The starting design is a nanobody that adopts no well-defined position on its target, a bacterial VapC family toxin from a type II toxin-antitoxin system. All structures and effects described here are computed predictions for the interface, not measurements.

Target: MKIRNVVIDTNALISFVTDRDHNQQAKVAWLLENAAKLHFTIFCPLNVITEFVYVLLNIYRVPKTTVKQMVSDFIVMPGVEIVTDLDFEIFFSIWPDHVSDYGDAIVAAVCKTKKGAYVATFDRKFRKDLEKLGVRVYNFSQPS

Starting nanobody: EVQLVESGGGLVQAGGSLRLSCVASGITIETRYMAWYRQPPGNERDWVATIFYSFITYADSVKGRFTVSRDNAKNTLYLQMNSLEPEDTATYYCWDLGSNIWGQGTLVTVSS

Here is the predicted structure of the unmutated complex.
């Protein structure tokens, strides 16, 4: 199967749009380009957008009007789907016992609702938590 | 140090065309999330277009008339403006997300 379902987390999205890690930026850019070619569907939980906006406004000091346009551009990218719902039964089976970060637990819960999905994250602790849960983690080192 | 330098502005009659350039240094534009904005006289800065890899989006007011492109060898972002209208009169800026740097702008005046 050539098409993969991927759930992106906040750290990956920030690395995509900033200079903080050029290797991570290139890897996420590749993923998004391949989603536009219908090789992937990228699911973005709404809380990831909220956290993304917070980081850009408060840490990177990007003007609000610019952040609005960045979010507008992202939500209409081909192959990107925003996930606005959450299965709370799945979520509470994960948070806080298996994934202590509330936002990360939402990402994990959304991934469990998407058939055959992977979480795309650069956070090593979150990766370990996901693996213990049996949630697939996208390997950025593999060409696809 | 990141620098963006816009050029190509000038006076043009309604219906005419101009191509703006944004020459970048300190970054490689091929992989950058970049945008064109414009500031009409006495008004706030308005978004015009965004480019990131193969993703290009335009404001409704310019869609079909303006085209963004880049020449990676010259490290230059372009804005091709066709069918210009007096409402397109503004100072045009390019912007790079990663550095949060704006150029100093280039003035476009469209006469009726």
């Amino acid at each position: 199967m050539k098409i993969r379902n991927v759930v992106i987390d906040t750290n990956a999205l920030i690395s995509f749009v900033t200079d903080r890690d050029h290797n991570q930026q290139a890897k996420v850019a590749w993923l998004l380009e391949n989603a536009a070619k219908l090789h992937f569907t990228i699911f973005c939980p709404l809380n990831v957008i909220t956290e993304f906006v917070y980081v850009l406004l408060n840490i990177y000091r990007v003007p609000k009007t610019t952040v609005k346009q960045m979010v507008s551009d992202f939500i209409v990218m081909p192959g990107v789907e925003i996930v606005t719902d959450l299965d709370f039964e799945i979520f509470f089976s994960i948070w806080p016992d298996h994934v202590s970060d509330y936002g990360d637990a939402i990402v994990a819960a959304v991934c469990k609702t998407k058939k055959g999905a992977y979480v795309a994250t650069f956070d090593r602790k979150f990766r370990k938590d996901l693996e213990k849960l049996g949630v697939r983690v996208y390997n950025f080192s593999q060409p696809s | 140090e990141v620098q963006l330098v816009e050029s190509g502005g000038g006076l043009v009659q309604a219906g005419g065309s101009l191509r703006l350039s944004c020459v970048a240094s300190g970054i490689t534009i091929e992989t950058r999330y970049m945008a064109w904005y414009r500031q009409p006289p006495g008004n706030e800065r308005d978004w015009v277009a965004t480019i990131f890899y193969s993703f290009i989006t335009y404001a409704d007011s310019v869609k079909g008339r303006f085209t963004v492109s880049r020449d990676n060898a010259k490290n230059t972002l372009y804005l091709q403006m066709n069918s210009l209208e007096p409402e397109d009169t503004a100072t045009y800026y390019c912007w790079d997300l990663g550095s949060n740097i704006w150029g100093q702008g280039t003035l476009v005046t469209v006469s009726s």

Numbering runs sequentially along each chain. Every replacement is made in the nanobody, on the best design so far, called the current lead.

The first mutant has tyrosine in place of Phe52 (CDR2) and valine in place of Asn100 (CDR3), neither of which has defined contacts. When these are introduced, the predicted complex is weaker. Its placement stays uncertain, so contacts offer no explanation.

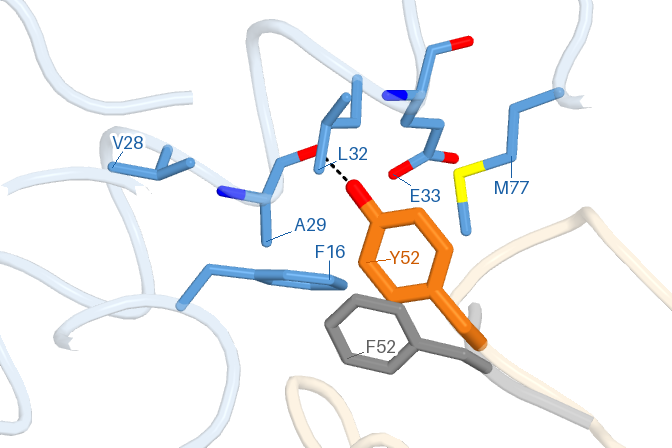
Tyrosine (orange) in place of Phe52 (gray), with target residues in blue, including Phe16, Leu32 and Met77. Only one of the repeated predictions is pictured each time, with dashes for its possible hydrogen bonds; the discussion ignores those that don't recur across predictions.

Phenylalanine in place of Tyr33 (CDR1) removes a hydroxyl from a residue with no assignable partner. This mutant is predicted to bind less strongly than the starting design. It too lacks a settled position.

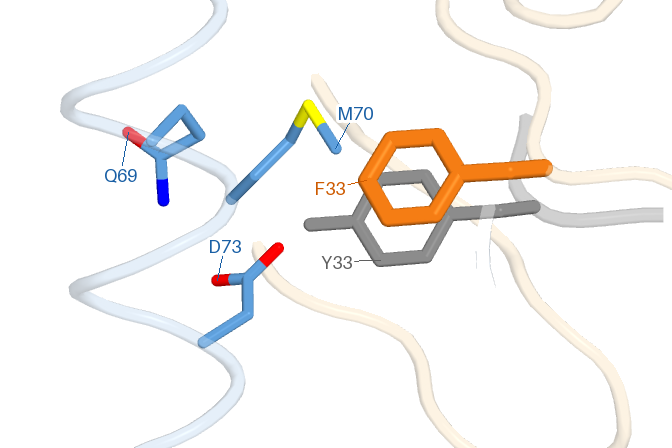
Phenylalanine in place of Tyr33, with target Gln69, Met70 and Asp73.

Threonine in place of Phe52 is paired with isoleucine in place of Leu97 (CDR3), again without known contacts. Computed binding strength seems lower than for the current lead. No reliable interface emerges, and the two effects cannot be separated.

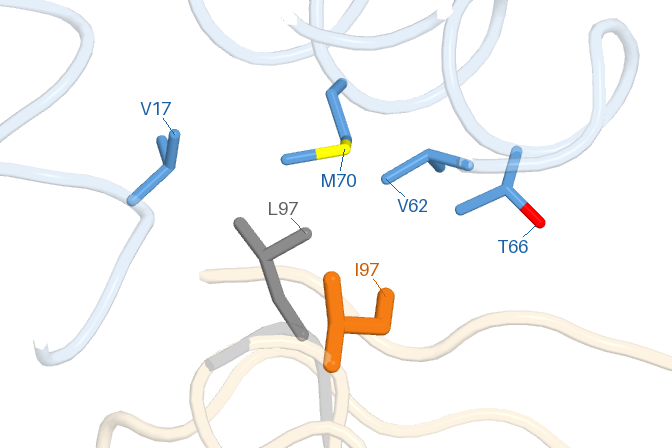
Isoleucine in place of Leu97, with target Val17, Val62 and Met70.

Aspartate in place of Tyr33 exchanges the unplaced ring for a short acid. Modeling suggests that the binder loses affinity. With neither version placed reliably, the cause is unclear.

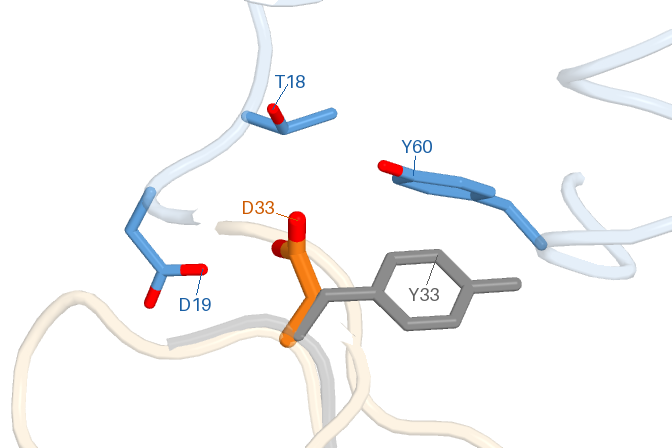
Aspartate in place of Tyr33, the old binder overlaid on the new pose, with target Thr18, Asp19 and Tyr60.

Alanine in place of Ser99 (CDR3) removes another hydroxyl with no established partner. Once it is made, the predicted interaction is about the same. The placement is still unresolved, and the starting design remains the current lead.

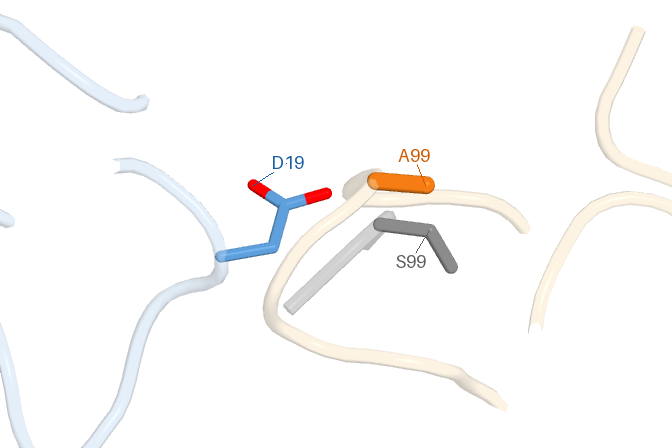
Alanine in place of Ser99, with target Asp19.

Isoleucine in place of Arg32 (CDR1) removes a positive charge that has no defined contact. The model indicates improved binding, and this mutant becomes the current lead. The nanobody now settles on the target, but Ile32 only grazes target Asp19, too little to explain the gain.

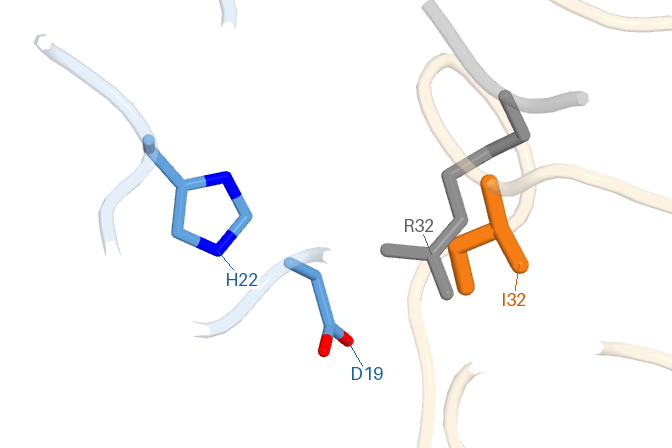
Isoleucine in place of Arg32, with target Asp19 and His22.

Phenylalanine in place of Tyr53 comes with asparagine in place of Thr57, both in CDR2. Tyr53 hydrogen-bonds to target Gln25 and lies against Gln25, Ala29 and Glu33, while Thr57 hydrogen-bonds to target Asp73. With both introduced, the predicted complex is tighter, and both are carried forward. Phe53 meets target Phe16, Gln25 and Ala29, and Asn57 keeps the Asp73 bond. Binder Tyr33 also settles against Asp73, while binder Tyr37 loses a hydrogen bond to target Thr66. Better nonpolar packing may contribute, but neither replacement is tested alone.

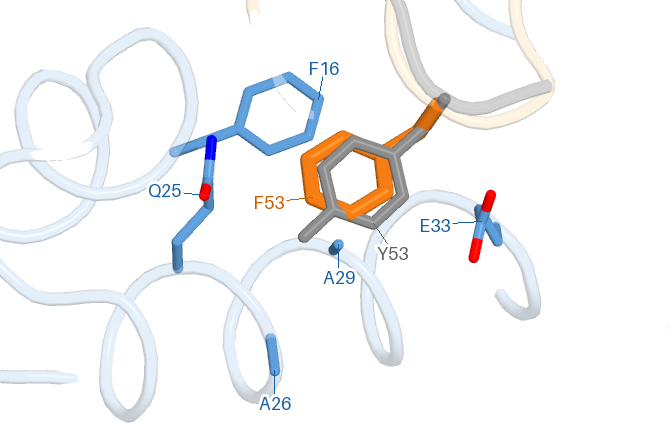
Phenylalanine in place of Tyr53, with target Phe16, Gln25, Ala29 and Glu33.

Valine in place of Phe53 is combined with serine in place of Trp95 (CDR3). Phe53 touches target Phe16, Gln25 and Ala29, and Trp95 covers target Val62, Thr66 and Met70. The mutant is expected to bind far less strongly than the current lead. It has no stable placement, plausibly because two large rings give way to side chains that bury much less surface.

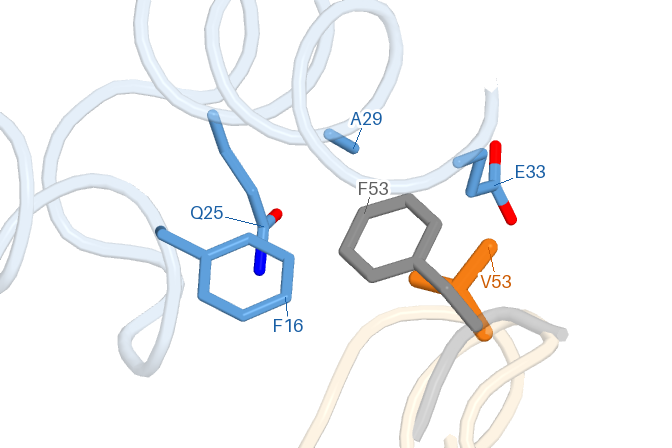
Valine in place of Phe53, overlaid on the earlier pose, with target Phe16, Gln25 and Ala29.

Another mutant has valine in place of Tyr33 and methionine in place of Leu97. Tyr33 rests on target Met70 and Asp73 and hydrogen-bonds to the latter, while Leu97 sits against target Val17, Leu56 and Met70. Predicted binding strength seems far lower than for the current lead. The defined orientation disappears. Valine cannot supply tyrosine's reach or hydrogen bond, though the more flexible methionine may also be responsible.

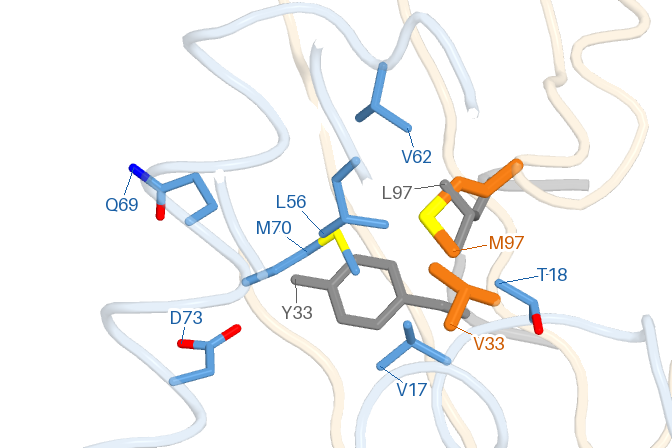
Methionine in place of Leu97 and valine in place of Tyr33, with target Val17, Leu56, Met70 and Asp73.

Arginine in place of Ile32 restores the original residue where isoleucine only brushes target Asp19. Modeling suggests a gain in affinity, and this mutant becomes the current lead. Arg32 forms a salt bridge with Asp19 and a hydrogen bond to target Gln25, and the nanobody shifts. Binder Tyr33 gains target Met77, and binder Phe52 gains target Ala29 and Leu32. Binder Phe53 leaves target Phe16 and Gln25, and binder Thr31 loses its backbone bond to Gln25. Since isoleucine fared better earlier, arginine's benefit apparently depends on the altered CDR2, which may help position it for the salt bridge.

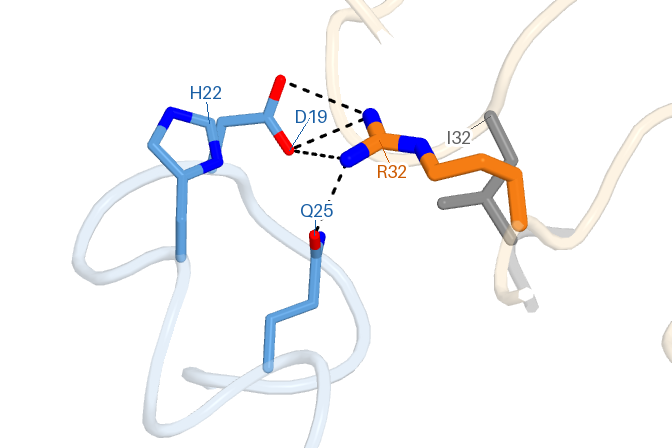
Arginine in place of Ile32, the old binder overlaid on the new pose, with target Asp19, His22 and Gln25.

Methionine in place of Thr31 (CDR1) accompanies alanine in place of Leu97. Thr31 leans on target Trp30, and Leu97 contacts target Val17, Leu56 and Met70. Once both are made, the predicted interaction is severely undermined. No dependable placement remains. Alanine may leave that hydrophobic patch unfilled, or methionine may crowd Trp30.

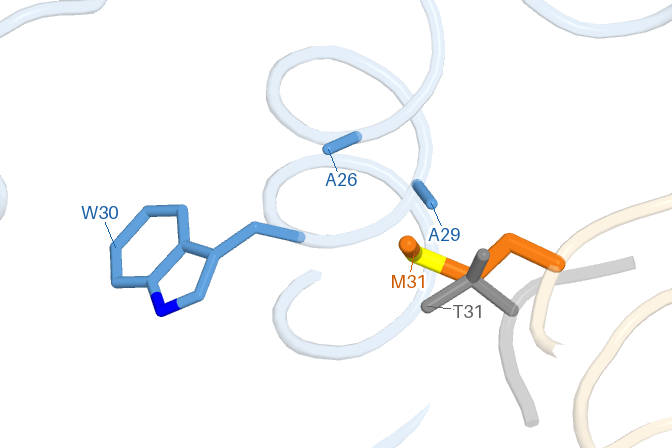
Methionine in place of Thr31, with target Ala26, Ala29 and Trp30.

Histidine in place of Tyr33 alters the ring that now spans target Met70, Asp73 and Met77 and hydrogen-bonds to Asp73. The model indicates greatly impaired binding. The nanobody loses its defined position, perhaps because the shorter, more polar side chain cannot both cover the methionines and reach the aspartate.

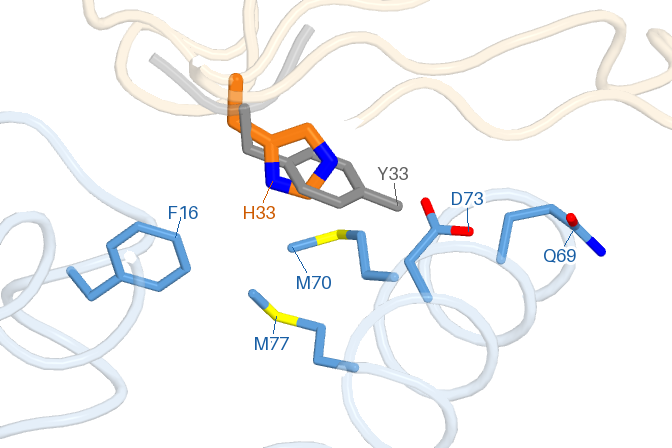
Histidine in place of Tyr33, with target Met70, Asp73 and Met77.

Glycine in place of Ser54 (CDR2) removes a side chain from a residue hydrogen-bonded to target Glu33. When it is introduced, the predicted complex is much weaker. Gly54 makes no consistent contact. Binder Tyr37 regains its bond to target Thr66, but binder Arg32, Tyr33 and Phe52 lose target Gln25, Met77 and Ala29, respectively. The serine's bond probably steadies the surrounding interface.

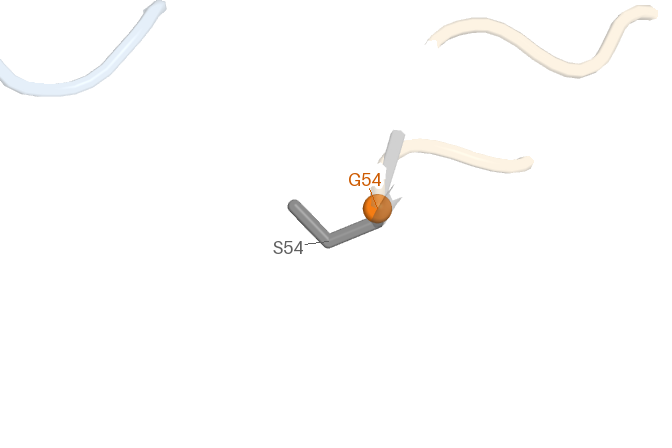
Glycine in place of Ser54, the old binder overlaid on the new pose, with no target residue close enough to draw.

Valine in place of Thr50 (CDR2) is paired with leucine in place of Gly98 (CDR3). Thr50 touches and hydrogen-bonds to target Asp73, and Gly98 bonds backbone to backbone with target Asp19. This mutant is predicted to bind far less strongly than the current lead. Its orientation is undetermined. Valine lacks a hydroxyl for Asp73 and leucine may obstruct the close backbone approach, so either could be the cause.

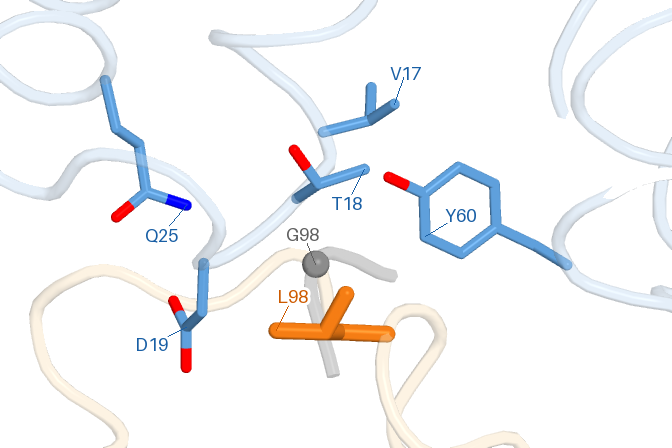
Leucine in place of Gly98, with target Thr18, Asp19 and Tyr60.

Isoleucine in place of Tyr33 puts a branched hydrocarbon where the ring meets target Met70, Asp73 and Met77. Computed binding strength seems far lower than for the current lead. No firm placement is found, suggesting that hydrophobicity alone cannot substitute for a ring and hydroxyl.

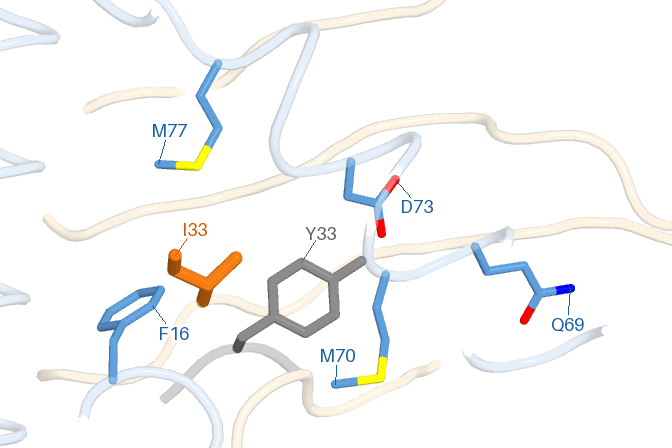
Isoleucine in place of Tyr33, with target Met70, Asp73 and Met77.

Arginine in place of Ser54 puts a long, positive side chain where serine bonds to target Glu33. Modeling suggests a large loss of affinity. Arg54 finds no lasting partner, and the nanobody moves. Binder Arg32 loses target Gln25, and binder Tyr33 loses its packing on target Asp73 and Met77. Binder Tyr37 gains a bond to target Thr66 and binder Trp95 meets target Val62. As with glycine, the missing Glu33 bond is a likely cause, and an opposite charge does not make up for it.

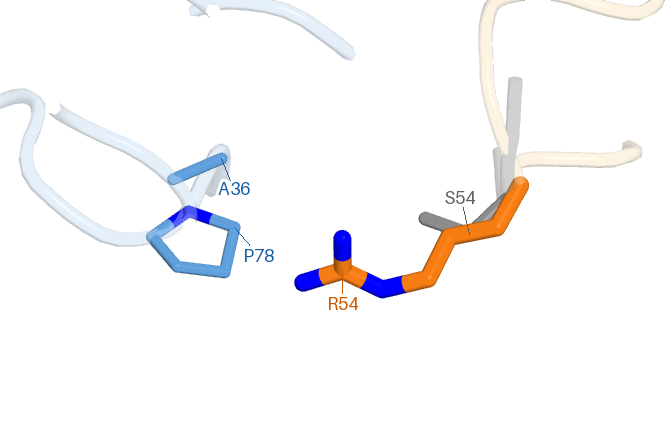
Arginine in place of Ser54, the old binder overlaid on the new pose, with target Ala36 and Pro78.

The best design overall differs from the start only by phenylalanine in place of Tyr53 and asparagine in place of Thr57. Its predicted binding is far stronger than the starting design's, and its interface is modeled with moderate confidence.

Final nanobody: EVQLVESGGGLVQAGGSLRLSCVASGITIETRYMAWYRQPPGNERDWVATIFFSFINYADSVKGRFTVSRDNAKNTLYLQMNSLEPEDTATYYCWDLGSNIWGQGTLVTVSS

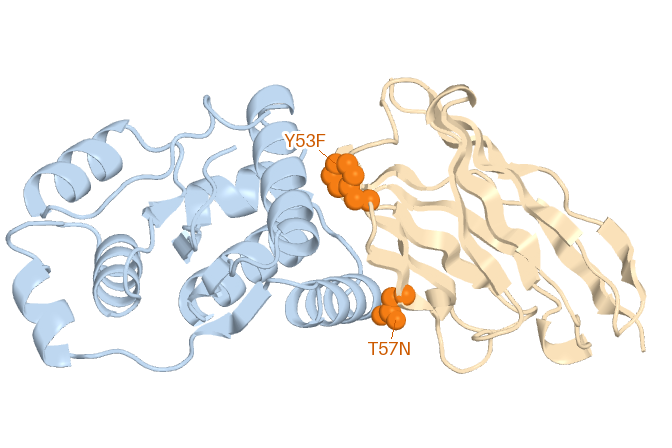
The whole final complex, with the target pale blue, the binder pale orange and side chains differing from the start as orange spheres.

The predictions favor a binder that covers the target's hydrophobic surface while pairing with its acidic residues. Binder Phe52, Phe53 and Phe55 lay aromatic rings over the region including target Phe16, Ala29, Trp30 and Met77, while binder Leu97 fills the patch of target Val17, Leu56 and Met70, with binder Trp95 against target Thr66. Target Asp73 takes hydrogen bonds from binder Tyr33, Thr50 and Asn57, and target Glu33 from binder Ser54. Target Asp19 pairs with binder Arg32, which is favored once CDR2 is altered, and with the backbone of binder Gly98 and Ser99. Binder Asp96 puts a like charge near Asp19, a possible but untested liability.

The clearest changes to avoid are replacing the binder's Tyr33 or Ser54. The predictions also disfavor shrinking its Phe53, Trp95 or Leu97, removing the Thr50 hydroxyl, or enlarging Thr31 or Gly98, although that evidence comes only from paired replacements.